Reviewing a minibinder against SecB

A tyrosine on an exposed strand of SecB, the bacterial protein-export chaperone, marks this site by offering its backbone to a partner strand. Around it lie nonpolar side chains, a helix and an acidic stretch. The starting design is an 82-residue minibinder. All structures and binding outcomes here are computed, and none has been measured.

Target sequence: MKNAKLQKAIDTLQIQDVYLRDCLSRCVGDFDPKYCDDYSQLTVQYLHVVKQSVVMEREGDGRLLRVFVDTGARWVDLTESDEECSVRAMIEASFVAEYRVTGELDQTCIDEFSLKNASYHIWPYWRELLTNQCTRMHLPRLMLPAVQLAHNRHENLSEPMDVDQSVI

Starting binder sequence: GLEEEFEGIRIRYDPDVVNGRITVTSLNDDPELMLRLQAHVREYPDMVRSAWFQGDELLVYLRKGVNPRDMIRIIKEFVRAQ

Here is the predicted structure of the unmutated complex.
């Protein structure tokens, strides 16, 4: 089925900005990534949340769609029974993507775009931040694939189209 | 732990994790549903300590004293409404 709602949003929304709102990079307790030589006990978990988008009405300047996306990665020791207390490091970031609204667009079109395309626009910024922070913190480099959702699935040579990569 | 399938998802409960952990997987390879579900369960901070993806699984860590059946009901109601 052709996704007409998404196509209408794509035709109507013009990307204006992507920027970082908040960032947290932390080693927990006395975990020391530089001198840790056994990461096999740690598992990486991911966060990817597209929050409620907001249309900001500006007098004389038209309307601006703002989409808020939270992303994150954390290293967890799952061999312990309190997995939340066994987080060893985390890198989390909140991004804002902003779009000029150039025509009429109802909320369902906005919701489709916010989930699907805003994530796609934010992802290179998240990948760069995550890679940069891992390098600076001496954490292992994480390989993030391109974000793939059902509506924009094309062959991607970097990673298979399995659920891990499509869901992040 | 308890495991069940419901309308295209598999739900598993692990009581051995402190306060309990619910694990949800899509049986239909539906990543959009899973993203929406991660966002949805995080709207219940009194019940959910955190929710994170590990591979294709959504891990929902519960707060102390939360009955897992209450969170499972919320998950099922959300999935059915989709």

The tyrosine is target Y46, and it pairs backbone to backbone with binder F53. Binder W52, Q54 and Y61 gather around the neighbouring target Q45. The binder's first helix lies across target L47, H48, V49 and L115, while binder R21, R49 and S50 face the acidic target D82, E83 and E84. Each mutant makes a single change to the working design, the best binder so far, and is compared with it.

V17->T is predicted to be tolerated, with no real change. The loop valine rests against target E83, whereas threonine only grazes target S81, and binder V18 loses its backbone hydrogen bond to S81. Small gains elsewhere may compensate. The starting design stays in place.

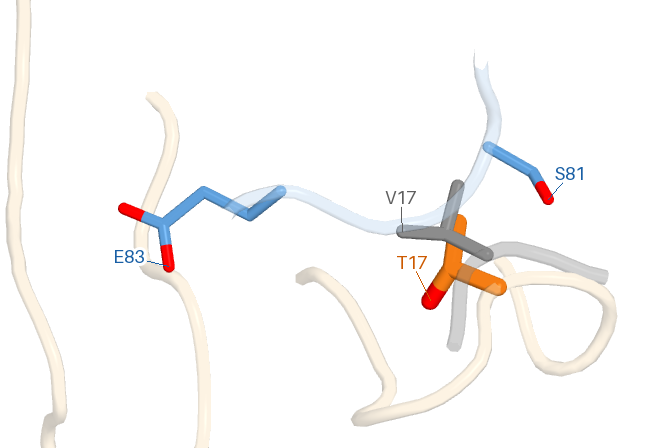
V17->T near target S81 and E83, with the old side chain gray, the new one orange and target residues blue. In every panel, a dashed line is a polar contact in that particular model; the discussion ignores those that don't recur across predictions.

L35->V is predicted to be advantageous and becomes the working design. Both side chains reach from the first helix to target H48 and L115, and binder S50 gains a hydrogen bond to target E83. The shorter residue may let the binder settle differently, though its own contacts do not explain the gain.

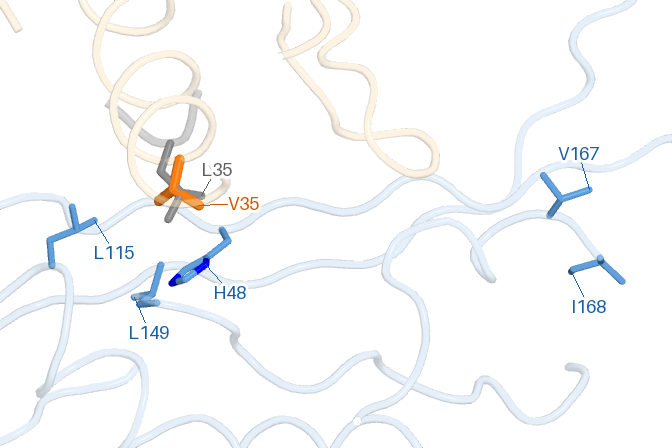
L35->V with target H48, L115 and L149.

For Q38->L, the predicted effect is severely damaging. This helix glutamine lies against target L47 and V49 and hydrogen-bonds to the backbone of H48. Leucine cannot make that bond, but the mutant has no reliable docked structure to show whether bonding or shape is at fault. Glutamine stays.

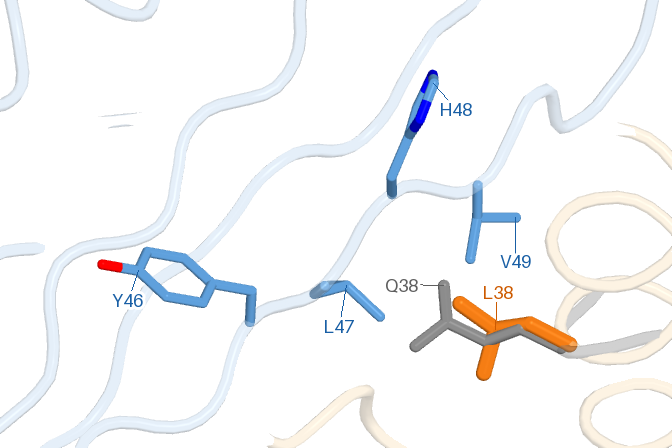
Q38->L overlaid on the working design's pose, beside target L47, H48 and V49.

S50->G is predicted to be tolerated, bringing no gain, and is not adopted. Glycine gives up the strand serine's hydrogen bond to target E83, and binder W52 loses touch with target G72, A73 and E92. These contacts appear dispensable here.

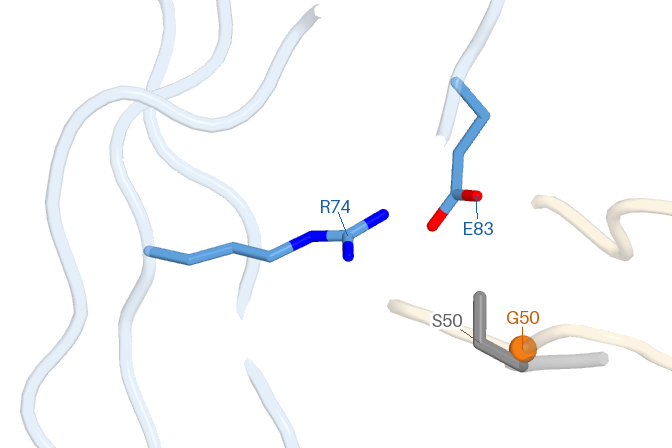
S50->G near target R74 and E83.

The prediction for V35->Q is neutral, so valine remains. Glutamine trades contact with target L115 for a hydrogen bond to H48, while binder R36 loses its salt bridge to target E112 and binder E32 no longer sits near that like charge. The position evidently accepts a polar side chain too.

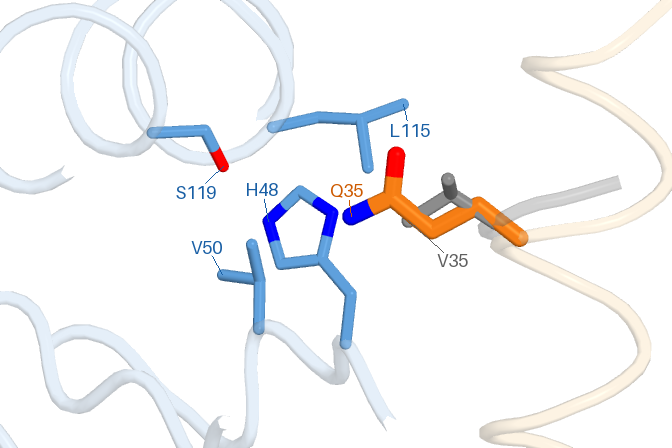
V35->Q with target H48, V50 and L115.

F53->N is predicted to be highly damaging and is discarded. Phenylalanine both pairs with the backbone of target Y46 and leans against that residue, but the mutant cannot be placed with confidence. Asparagine has the same backbone groups, so the ring probably helps hold the strand in position, through the target or the binder's own fold.

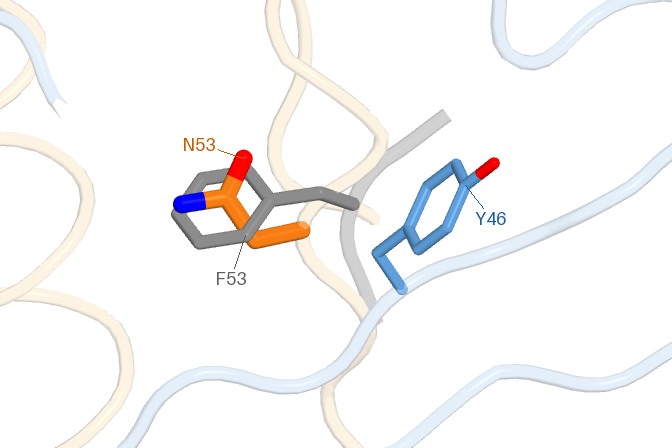
F53->N overlaid on the working design's pose, beside target Y46.

With D29->N, predicted binding is essentially unchanged. Neither residue makes a lasting target contact from this loop, so removing the charge has little to disturb. Aspartate is retained.

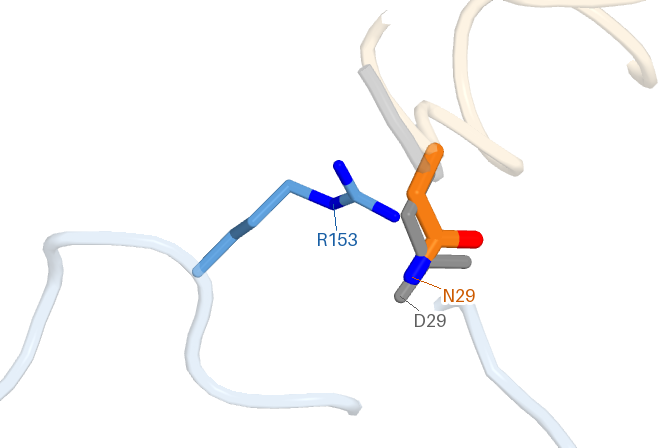
D29->N near target R153.

A51->K is predicted to do heavy damage and is dropped. Either strand residue only brushes target L47, yet with lysine the binder shifts. Binder Q38 loses its bond to target H48, and binder R42 and R49 lose their close fit against target L47 and E83, respectively. A long, charged side chain probably cannot be housed here without moving its neighbours.

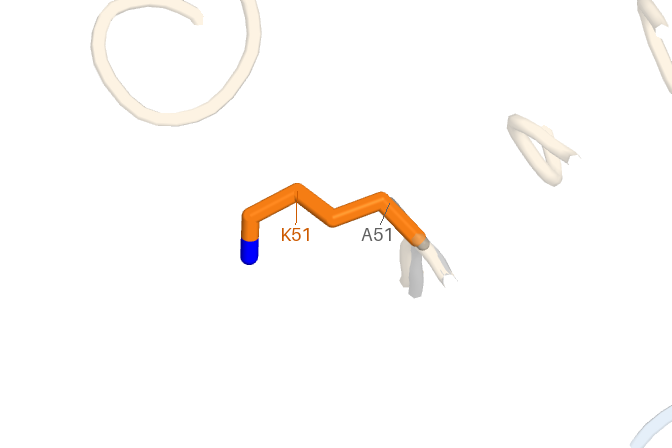
A51->K, with no target residue close enough to be drawn.

R49->Q is predicted to be damaging, and arginine stays. From the start of the binding strand, arginine forms salt bridges with target E83 and E84, which the shorter, neutral glutamine scarcely reaches. Lost charge pairing is the likely cost.

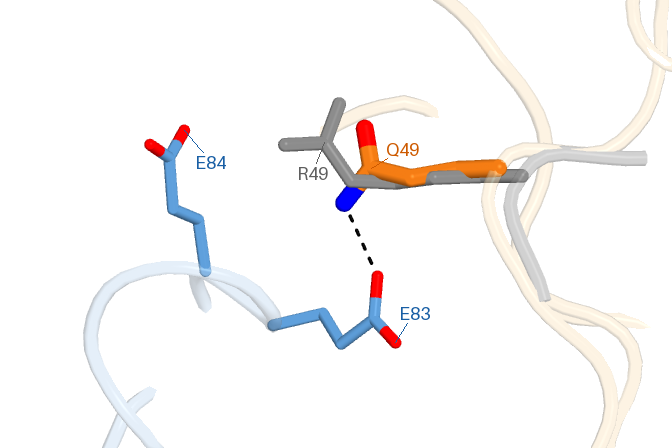
R49->Q facing target E83 and E84.

R36->Y comes out as tolerated in the prediction, without improving on the working design, and is left aside. Tyrosine keeps the helix in contact with target L115 but forfeits the salt bridge to target E112. That charge pair seems optional.

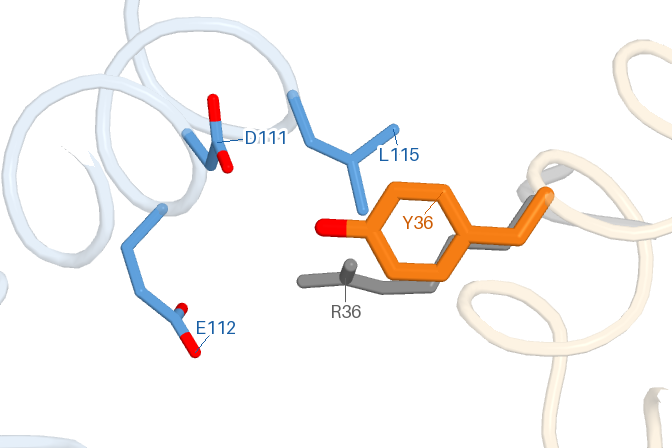
R36->Y with target D111, E112 and L115.

A39->I is predicted to be very damaging. The helix alanine just skims target V49 and V50, while isoleucine presses against V49. Binder R21 gains a salt bridge to target E83, but binder R49 loses its bridges to both E83 and E84. The added bulk may push the interface out of alignment, and alanine is kept.

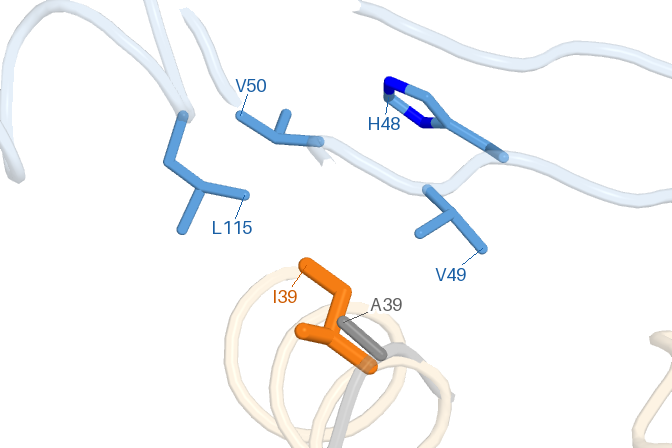
A39->I beside target H48, V49 and V50.

Q38->S is predicted to be tolerated, with no net change, and is not carried forward. Serine makes only glancing contact with target H48 and V49, and target E83 exchanges its salt bridge with binder R49 for one with binder R21. Since glutamine's backbone hydrogen bond can be spared, leucine's trouble more likely comes from its shape.

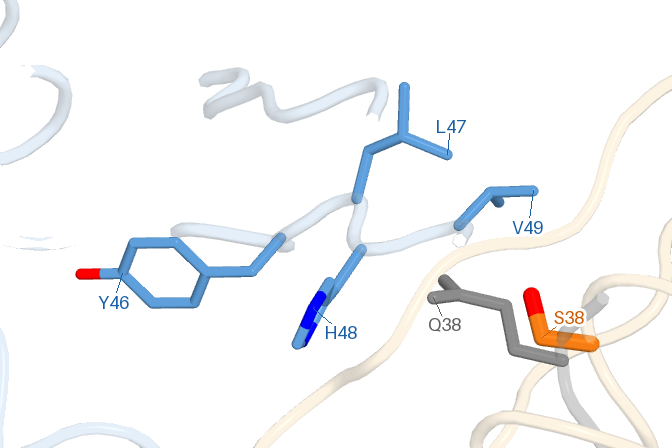
Q38->S beside target L47, H48 and V49.

The modelled effect of Q54->M is strongly damaging, so glutamine remains. This strand residue lies against target T43 and Q45 and hydrogen-bonds to Q45, whereas the mutant finds no dependable binding position. Methionine is similar in length but lacks the amide, suggesting that the polar pairing matters.

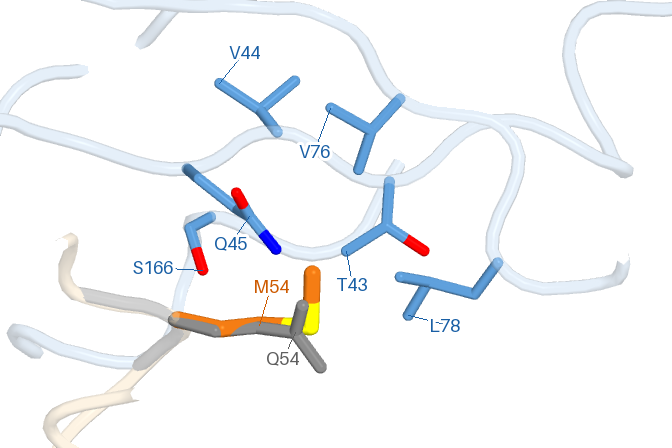
Q54->M overlaid on the working design's pose, near target T43, V44 and Q45.

W52->H is predicted to be severely damaging and is rejected. Tryptophan spreads from the binding strand across target Q45, Y46 and L47 to G72, A73, R74 and E92. With histidine, no convincing complex emerges. Its smaller, more polar ring presumably covers too little of this surface.

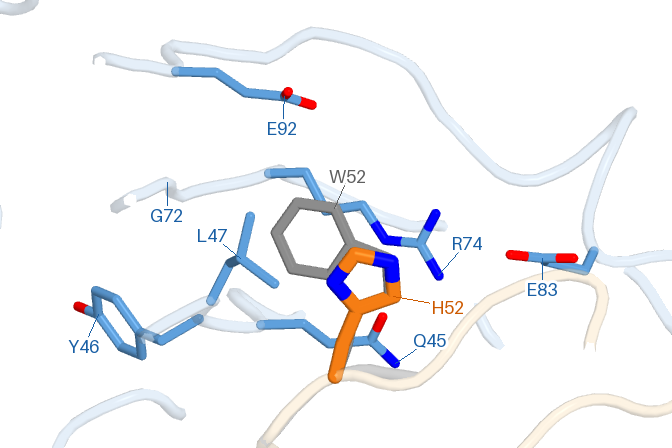
W52->H overlaid on the working design's pose, among target Q45, L47, R74 and E92.

For R49->E, the prediction is heavily damaging, and arginine again stays. The mutation puts a negative charge where arginine bridges target E83 and E84, and docking becomes uncertain. The order of arginine, then glutamine, then glutamate fits attraction giving way to repulsion.

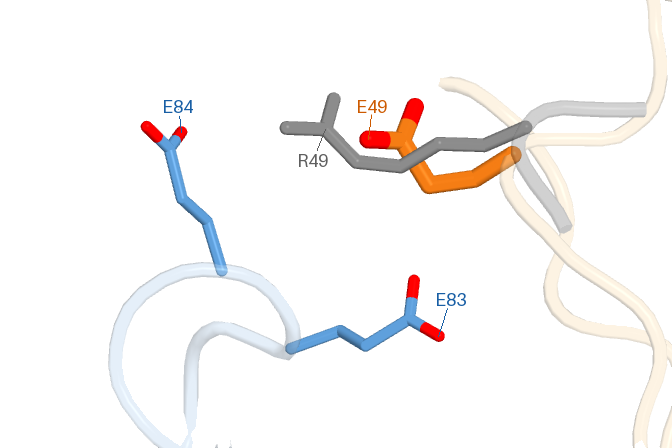
R49->E near target E83 and E84.

Q38->I is predicted to be advantageous and joins V35 in the working design. Isoleucine keeps contact with target V49 while giving up L47 and the bond to H48. Elsewhere, binder D29 gains a salt bridge to target R153. Hydrophobicity alone cannot explain the benefit, given leucine's result. Isoleucine branches closer to the backbone and may fit against V49 where leucine does not.

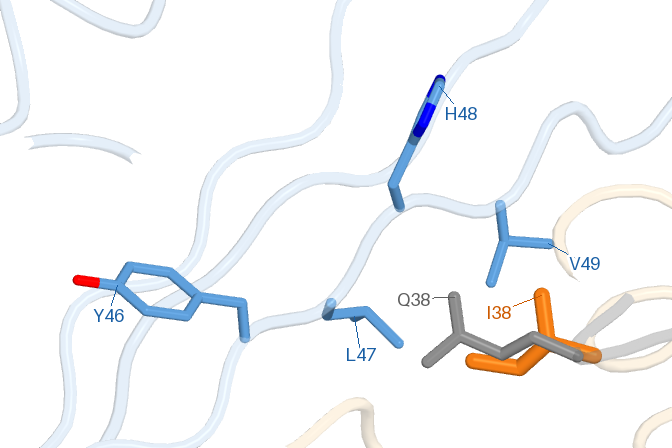
Q38->I beside target L47, H48 and V49.

S50->R is predicted to be highly damaging, and serine is kept. Its hydrogen bond to target E83 goes, and the mutant has no trustworthy placement. Glycine does without that bond, so arginine's bulk, or its charge near target R74, is the likelier problem despite the nearby acids.

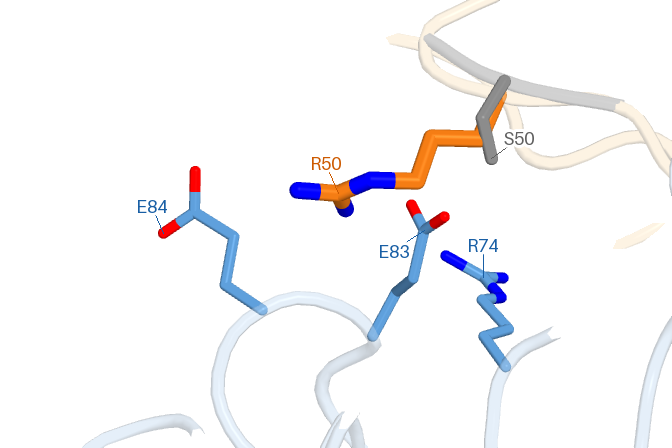
S50->R overlaid on the working design's pose, near target R74, E83 and E84.

Y61->A is predicted to cause major damage and is not adopted. From the adjacent binder strand, tyrosine hydrogen-bonds to target Q45 and rests against E83. Alanine can reach neither, and the modelled complex becomes unreliable. The hydroxyl, the ring and support for the binder's fold are all possible causes.

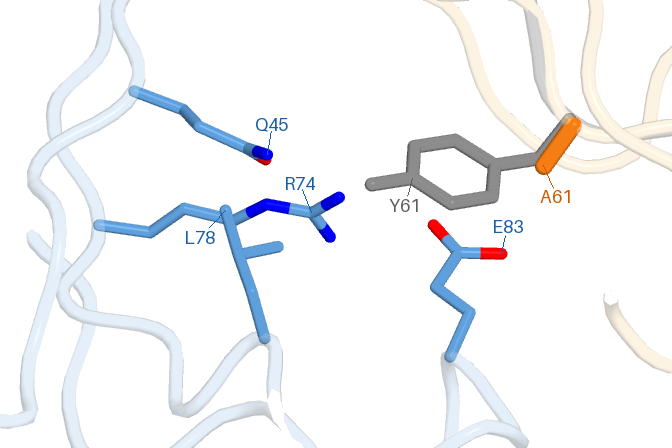
Y61->A overlaid on the working design's pose, near target Q45, R74 and E83.

The best design overall carries L35->V and Q38->I. It is predicted to bind far better than the starting design, with a confidently modelled interface.

Final binder sequence: GLEEEFEGIRIRYDPDVVNGRITVTSLNDDPELMVRLIAHVREYPDMVRSAWFQGDELLVYLRKGVNPRDMIRIIKEFVRAQ

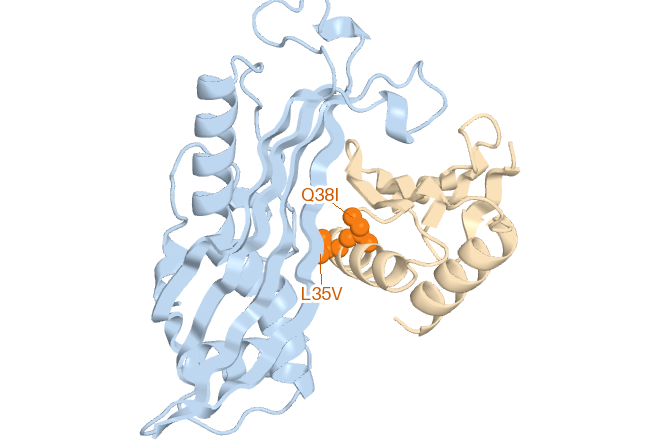
The final complex, with the target pale blue, the binder pale orange and the side chains that differ from the start as orange spheres.

The predictions favor a binder that pairs a strand with target Y46 and supports it with large aromatics: tryptophan at binder 52 across the target sheet, phenylalanine at 53, and tyrosine at 61. Target Q45 is best served by keeping its hydrogen-bond partners, binder Q54 and Y61. Target E83 and E84 favor a positive side chain at binder 49, where a neutral amide does worse and an acid much worse.

On the binder's helix, the predictions favor valine at 35 against target H48 and L115, with glutamine about as good, and isoleucine at 38 against target V49. Binder positions 17, 29 and 36 accept the substitutions tried, although 29 is untested since gaining its salt bridge. The modelled results argue against leucine at 38 and for keeping binder 39, 50 and 51 small, even where a larger residue seems to offer extra nonpolar contact or a complementary charge.